# Mutating a helical minibinder against a Stenotrophomonas glycosyltransferase

Target glycosyltransferase: MIQIFASVGTQAPFPRLIDYVSQWLSVNSEAVGYAQSGPSSTAPSFGGAAMISMPEFSRRISECDVLVTHAGMGNIIRALEEGVPAVIIPRQHRLGEHVNDHQVDTAAEFSMVPGIFVCSSADEFEVAMRKALAHDRGPAKAGSLEKEKLLQSIRDFLSAG

Starting minibinder: SEEDAGLSPEEKEARKRIRKAYFLMILNEEGLKPSPKMSLKEALAMVVKVLAPGMSPKEANKQADKLVKKWD

A model of the two together, with the target as the first chain:
């Protein structure tokens, strides 16, 4: 079974993200989902909880095949650290989902990073999920290894000069 | 750099954004709460300060500028 973990952060519910995941699961019987759906939300019919502990969040992100998440920098960075393909749905001001378009800007900054697939509509979500599932996933914590390589190259530069 | 040689302008831009993403990861781990609106140079200067905490902000900016230019 393909494991989908959805997370909307700790600040507010995100019904549009949950609806995208729910609808996608309804036509993809090879997958199961679990969502951390945010404060003041009802549990999604496919399974989830409003809030989960940090150990449970860590376990679910490390075990899932695809993370579906709002464009919160913490969740995006965590996906990169774990080497988990991530479908990013930014909250939009015009839809009443956020006080501004900060998440749209955040999603744009990460959109070219391998394993990050930004979407803003149901049609784009279908495409993003297909790309994420086809993405060649590296070993666990691959992003942390690439981070350490980059750090070492900077250290080497600083010590040479 | 050797890694960037022969890349198209689009590929070079992608490499810069990937490097910036890792800088944001590093700064987040240090508890510095970085902004995704930071420029590549701004994020790198903060990473330089993490790696060389005795370096002045002015010198960190100079090192970041040299590194960014090396990637061009």
């Amino acid at each position: 079974m393909i494991q989908i973990f959805a997370s909307v952060g700790t600040q507010a519910p995100f019904p549009r993200l949950i609806d995208y995941v729910s609808q996608w699961l309804s036509v993809n019987s090879e997958a199961v989902g679990y969502a951390q759906s945010g404060p003041s939300s009802t549990a999604p019919s496919f399974g989830g909880a409003a809030m989960i502990s940090m150990p449970e969040f860590s376990r679910r992100i490390s075990e899932c095949d695809v993370l579906v998440t709002h464009a919160g920098m913490g969740n995006i960075i965590r996906a990169l650290e774990e080497g988990v393909p991530a479908v990013i749905i930014p909250r939009q001001h015009r839809l009443g989902e956020h006080v501004n378009d900060h998440q749209v800007d955040t999603a744009a900054e990460f959109s070219m990073v391998p394993g990050i697939f930004v979407c803003s509509s149901a049609d784009e979500f279908e495409v993003a999920m297909r790309k994420a599932l086809a993405h060649d996933r590296g070993p666990a914590k691959a992003g942390s290894l690439e981070k350490e390589k980059l750090l070492q190259s900077i250290r080497d530069f600083l010590s040479a000069g | 750099s050797e890694e960037d040689a022969g890349l198209s302008p689009e590929e070079k831009e992608a490499r810069k954004r990937i490097r910036k993403a890792y800088f944001l990861m590093i700064l987040n781990e240090e508890g510095l709460k970085p902004s995704p609106k930071m420029s590549l140079k701004e994020a790198l200067a903060m990473v330089v300060k993490v790696l060389a905490p005795g370096m002045s902000p002015k010198e960190a900016n100079k090192q970041a500028d040299k590194l960014v230019k090396k990637w061009d």

The site on the target was mostly helical. It combined nonpolar surfaces around Met73, Ile77, Phe110 and Met112 with a hydrophobic stretch from Leu150 to Leu158, alongside charged residues such as Glu109, Glu146 and Lys147. The binder's helix 1 spanned the site, while helices 2 and 3 met the region around Ile154. The binder had 72 residues, and every residue numbered 73 or above belongs to the target.

All structures here were modelled, and every statement about binding is a prediction drawn from those models, with nothing measured.

## Trial 1: R17I

Arg17, in the binder's helix 1, formed a salt bridge with target Glu109 and lay against Met112. With isoleucine in its place, predicted affinity rose. Ile17 contacted Glu109, Phe110, Met112 and Val113, suggesting that a branched hydrocarbon on this largely nonpolar patch was worth more than the charge pair. The variant became the working design.

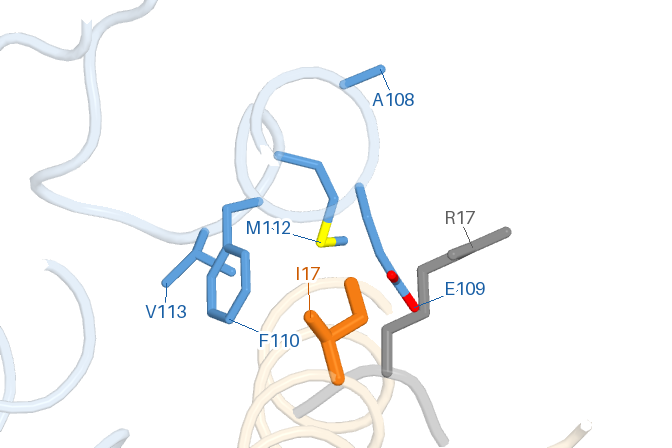
R17I with the old side chain in gray, the new one in orange, and target Ala108, Glu109, Phe110, Met112 and Val113 in blue. Here and below, any dashes link polar atoms that lie close in one sampled model; the description keeps to bonds found in a majority of the models.

## Trial 2: E3D, E10L, L44Q

The binder's loop residue Glu3 had no lasting target contact, Glu10 in helix 1 grazed Met112, and Leu44 in helix 2 rested on Ile154. The triple mutant ranked far lower and was dropped. It could not be placed reliably on the target. A polar amide beside Ile154 may have been responsible, but L44Q was never tested alone.

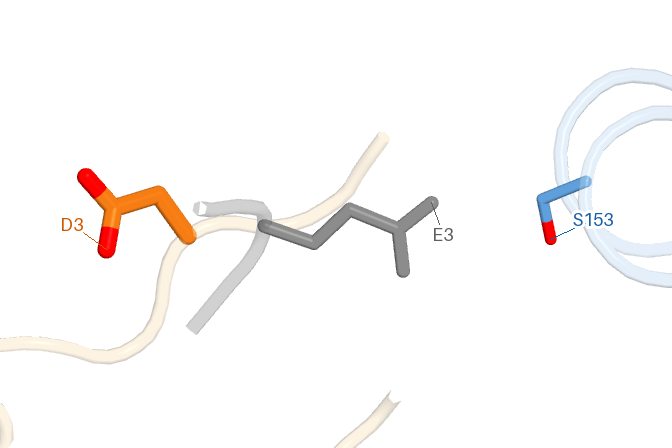
E3D near target Ser153, with the variant overlaid on the working design's pose.

## Trial 3: E13Y, I17K, A21S

All three mutations fell in helix 1, where Glu13 touched target Met112, Ile17 covered the patch around Phe110, and Ala21 sat against Met73, Ile77 and Phe110. The predicted effect was strongly negative, and the working design was retained. No dependable binding arrangement emerged. Placing a charge and a hydroxyl against nonpolar surface was plausibly costly, though the individual effects remained unresolved.

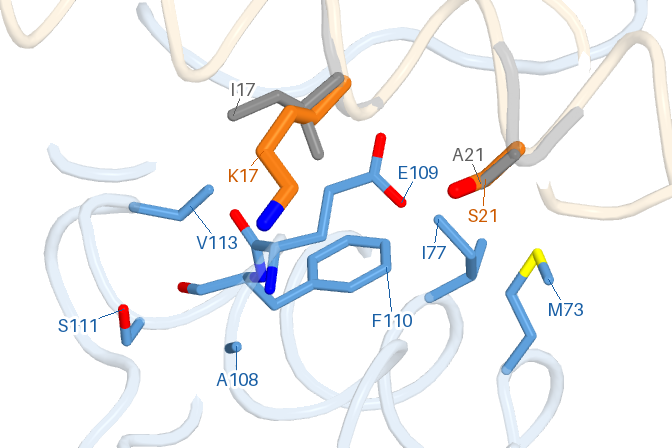
I17K and A21S superimposed on the earlier pose, with target residues including Met73, Ile77, Glu109 and Phe110.

## Trial 4: M25A

In the working design, Met25 of helix 1 only brushed target Met73, Gly74 and Ile77. Shortening it to alanine made the design more likely to bind, by the model. Ala25 settled against Ile77, and binder Tyr22 gained a hydrogen bond to the backbone of target Gly143. The small, helix-favoring residue probably let the helix seat more comfortably. M25A joined R17I in the working design.

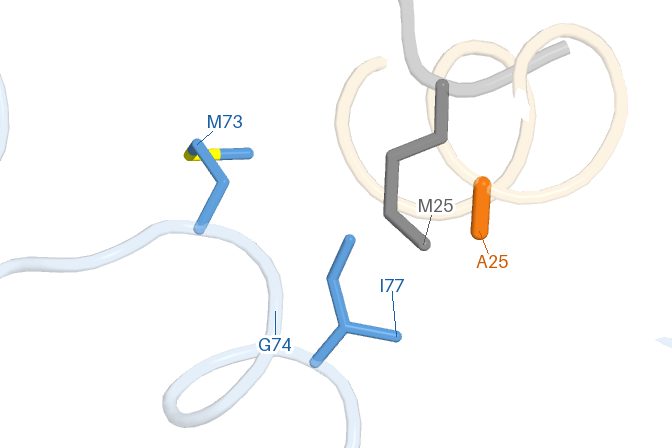
M25A beside target Met73, Gly74 and Ile77.

## Trial 5: E3Q

This mutation removed the charge from binder Glu3, a loop residue with no stable partner on the target. Predicted affinity was essentially unchanged. Gln3 found no partner either, as would be expected outside the interface, and the mutation was not kept.

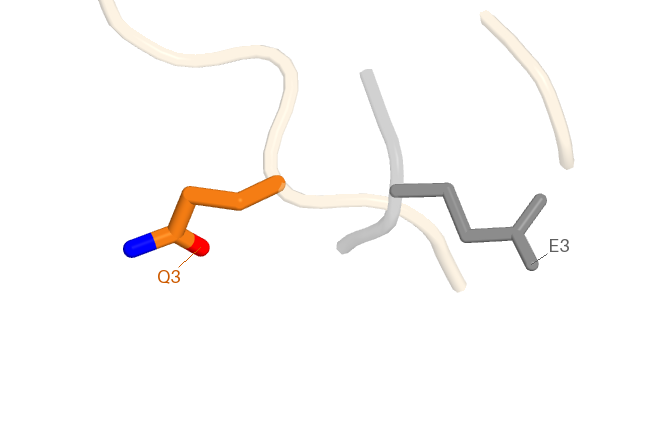
E3Q with the earlier binder laid onto the new pose and no target residue near enough to draw.

## Trial 6: A14W, K20A, L51Y

In helix 1, Ala14 touched target Val113 and Lys20 formed a salt bridge with Glu109, while Leu51 in helix 2 lay against Ile154 and Arg155. Predicted affinity fell sharply when all three were replaced, so none was adopted. The model gave no trustworthy placement. Crowding by the larger aromatic rings, loss of the salt bridge, or both could have contributed.

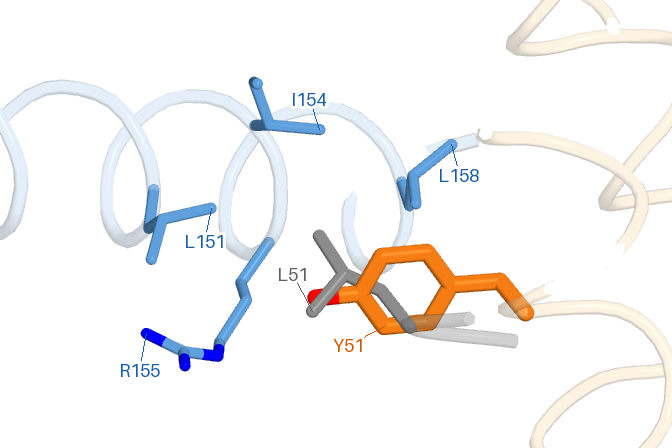
L51Y overlaid on the earlier pose, among target Leu151, Ile154, Arg155 and Leu158.

## Trial 7: V47E

Val47 in helix 2 made only marginal contact with target Leu151. The glutamate variant ranked much lower and was set aside. Glu47 pressed against Leu151, while binder Ile17 lost Glu109 and Met112. The likely cost was partly burying a carboxylate beside a leucine, which cannot replace the water that a charge gives up.

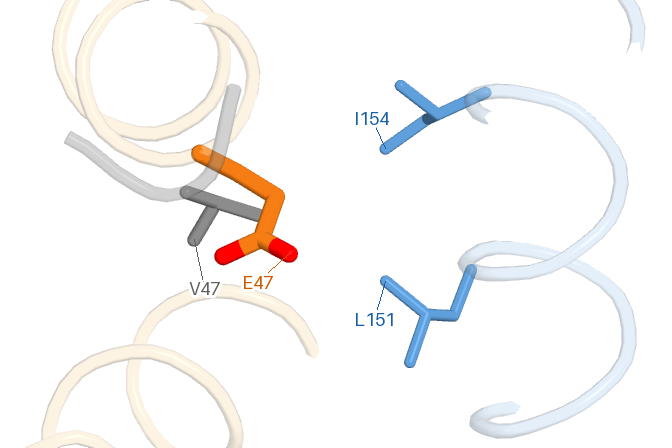
V47E next to target Leu151 and Ile154.

## Trial 8: Q63K

Gln63 in helix 3 leaned on target Leu158. With lysine there, the design was about as likely to bind, by the model. Lys63 reached Phe157 as well as Leu158, so either long polar side chain apparently served, and the added contact brought no clear benefit. The working design kept Gln63.

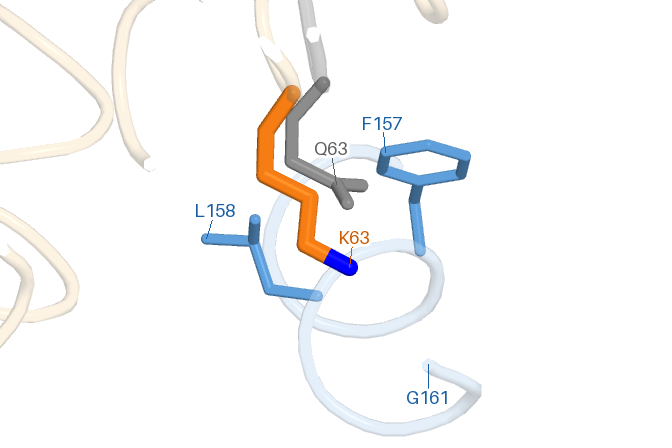
Q63K with target Phe157, Leu158 and Gly161.

## Trial 9: E13A, I17R, F23L

Along helix 1, Glu13 contacted target Met112, Ile17 occupied the Phe110 patch, and Phe23 spanned Leu150 and Ile154. The predicted effect of the combination was negative, and it was not carried forward. Ala13 had no steady contact, Arg17 held only Met112, and Leu23 kept Leu150 but no longer reached Ile154. Thinner nonpolar coverage was a reasonable explanation, although it could not be assigned to one mutation.

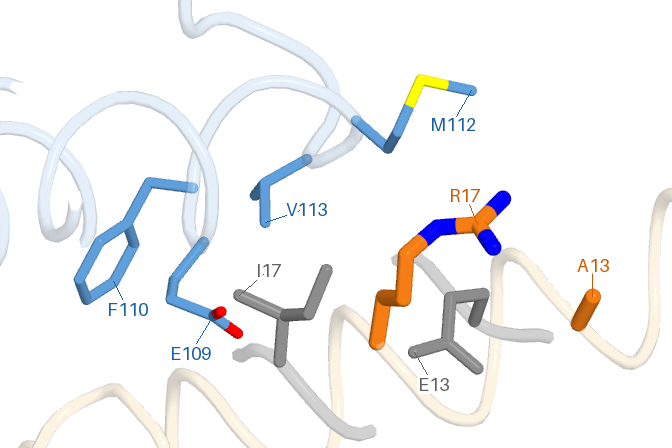
I17R and E13A facing target Glu109, Phe110, Met112 and Val113.

## Trial 10: E13K

This trial reversed the charge of binder Glu13, which lay alongside target Met112. The ranking stayed about level. Lys13 preserved the contact, suggesting that it depended on the hydrocarbon stem common to both residues more than on the charged tip. Glu13 remained in the working design.

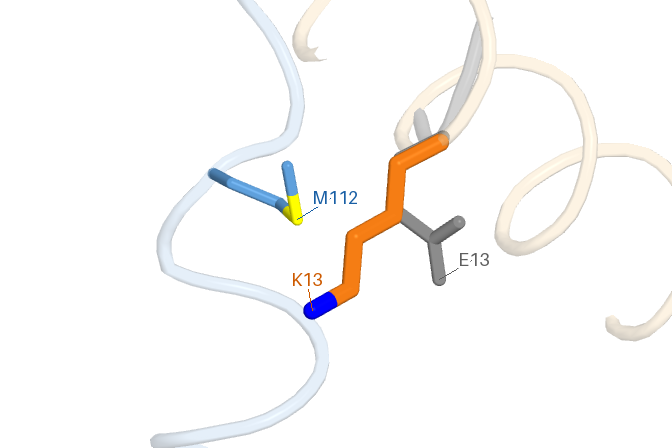
E13K beside target Met112.

## Trial 11: I17R

Binder Ile17, in contact with target Glu109, Phe110, Met112 and Val113, was returned to arginine with no accompanying mutation. Predicted affinity fell steeply. Arg17 retained only Met112 and did not recover its original salt bridge, while binder Glu13 and Ala14 lost their contacts with Met112 and Val113. Isoleucine thus appeared to anchor this part of helix 1, and it stayed. The contacts did not explain why the drop exceeded that in trial 9.

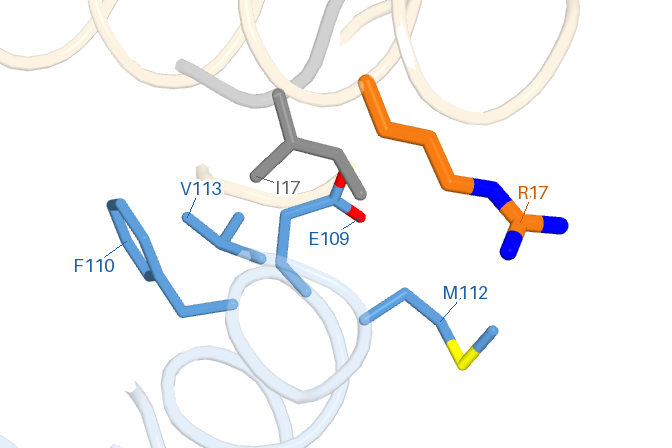
I17R with target Glu109, Phe110, Met112 and Val113.

## Trial 12: Y22E

Tyr22 in helix 1 hydrogen-bonded to the backbone of target Gly143 and lay against that residue, Lys147 and Leu150. Glutamate left the design far less likely to bind, by the model, and was rejected. Glu22 touched only Leu150 and formed no salt bridge with Lys147. It presumably lacked both the broad face of the ring and the reach of the hydroxyl.

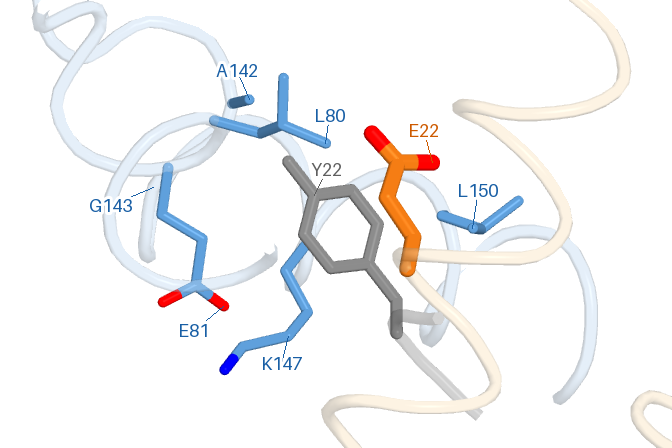
Y22E among target residues including Glu81, Gly143, Lys147 and Leu150.

## Trial 13: A14L

Ala14 in helix 1 sat against target Val113. Enlarging it to leucine gave a design that ranked lower. Leu14 contacted Ala142 instead, and although binder Tyr22 gained a hydrogen bond to target Glu81, Ile17 lost Glu109 and Met112. The extra bulk may have levered the helix away from that patch. The working design kept alanine.

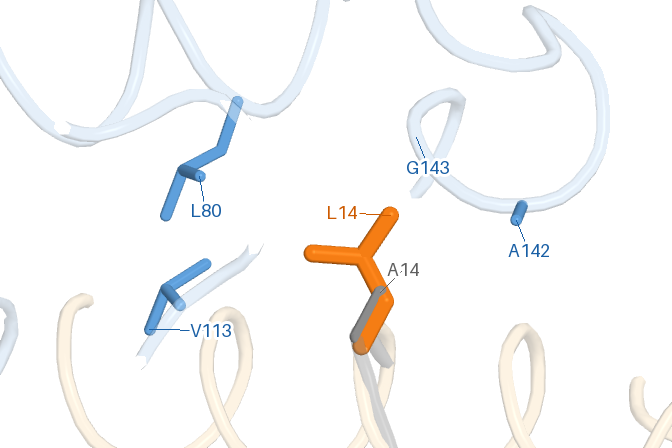
A14L with target Leu80, Val113, Ala142 and Gly143, the earlier binder overlaid on the new pose.

## Trial 14: I17S, R19L, K20H

Before these helix 1 mutations, Ile17 covered the target's Phe110 patch, Arg19 rested on Leu150, and Lys20 paired with Glu109. The predicted effect was large and negative, leaving the working design unchanged. Leu19 still met Leu150, but Ser17 reached only Val113 and His20 scarcely contacted Glu109. The loss of hydrophobic bulk and of the salt bridge may both have mattered.

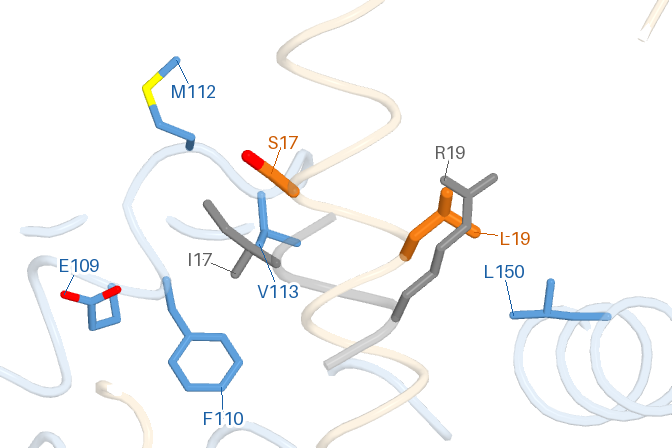
I17S and R19L with target Glu109, Phe110, Met112, Val113 and Leu150.

## Trial 15: I18K, L24Y, D72N

In helix 1, Ile18 touched target Val113 and Leu24 just skimmed Met73, while the binder's terminal Asp72 had no consistent contact. Predicted affinity rose with the three mutations, and all entered the working design. Lys18 lay along Leu80 and Val113 and formed a salt bridge with Glu146, to which binder Tyr22 also gained a hydrogen bond. Tyr24 covered Met73 and Ile77, and Asn72 remained unengaged. The new charge pair and the broader aromatic contact were both plausible contributors, but neither was isolated.

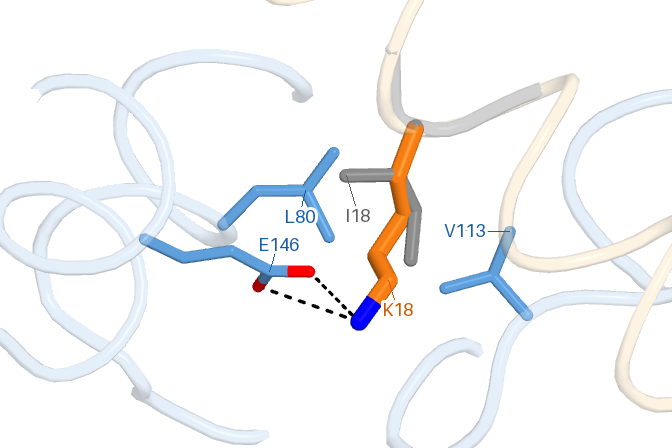
I18K with target Leu80, Val113 and Glu146.

## Trial 16: L67A

Leu67 in helix 3 bridged target Ile154 and Phe157. Trimming it made binding less likely, by the model. Ala67 reached only Phe157, and binder Trp71 also lost contact with Ile154. Leucine's length seemed to help fill this hydrophobic region, and it was retained.

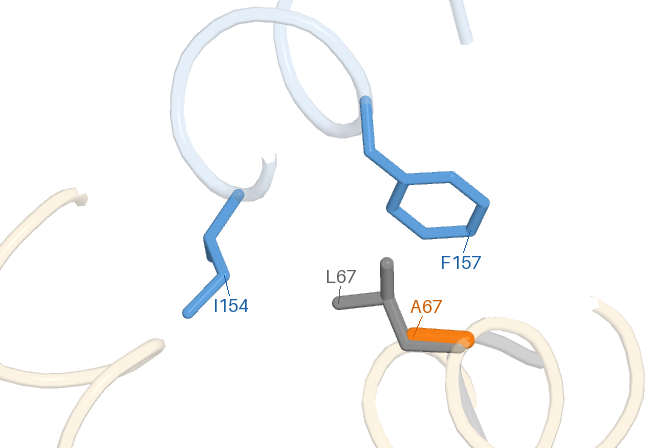
L67A opposite target Ile154 and Phe157.

## Trial 17: F23E, Y24I, L51M

Binder Phe23 lay on target Leu150 and Ile154, Tyr24 on Met73 and Ile77, and Leu51 on Ile154 and Arg155. The variant ranked far below the working design and was discarded. The binder shifted on the target, with Glu23 disengaged, Ile24 only grazing Met73 and Ile77, and Met51 meeting Leu151 and Ile154. Losing both aromatic contacts, one of them to a charged residue, probably contributed, though the three mutations could not be separated.

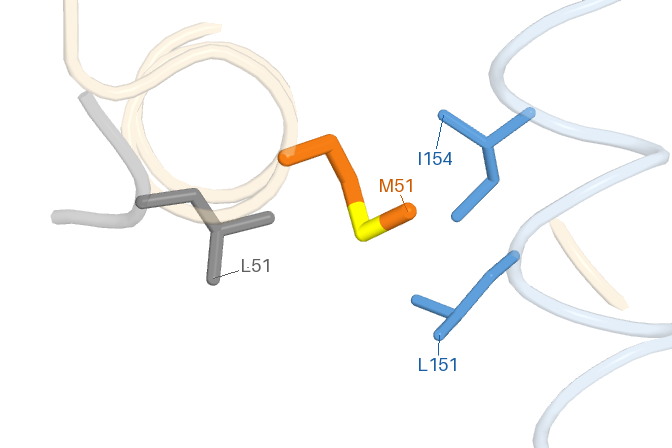
L51M near target Leu151 and Ile154, with the earlier binder superimposed on the new pose.

## The final design

The best design came from trial 15 and carried R17I, I18K, L24Y, M25A and D72N. It ranked far higher than the start, and its interface was predicted with confidence.

Final sequence: SEEDAGLSPEEKEARKIKRKAYFYAILNEEGLKPSPKMSLKEALAMVVKVLAPGMSPKEANKQADKLVKKWN

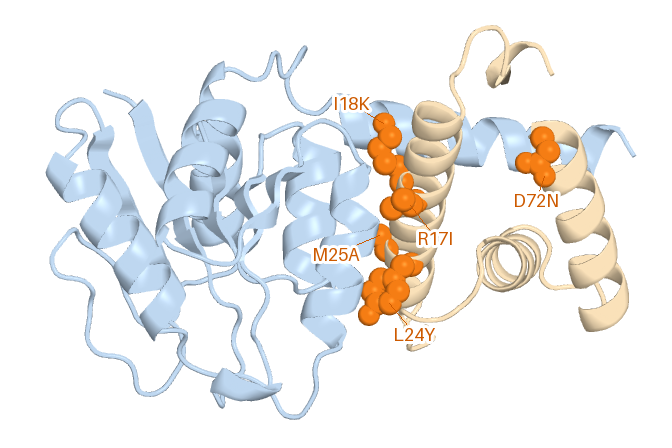
The final complex, with the target in pale blue, the binder in pale orange, and side chains that differ from the start as orange spheres.

## What the predictions favored

Helix 1 carried most of the modelled interface. Single mutations gave the clearest support to a branched hydrophobic residue at binder position 17, against target Phe110, Met112 and Val113, and to tyrosine at 22, within hydrogen-bonding reach of Gly143. Small residues were preferred at 14 and 25, where alanine ranked above leucine and methionine respectively.

Grouped mutations suggested, less firmly, keeping alanine at 21, aromatic rings at 23 and 24, and lysines at 18 and 20 to pair with target Glu146 and Glu109. In helices 2 and 3, the predictions favored nonpolar side chains facing the target's Leu151 to Leu158 stretch, with direct evidence for Val47 and Leu67 and only grouped evidence for Leu44 and Leu51. Positions 3, 13 and 63 tolerated the polar replacements tried singly.

Overall, the predictions favored close nonpolar packing, with charges placed where they had a partner. They argued against arginine at 17, glutamate at 22 or 47, added bulk at 14, and a shortened side chain at 67.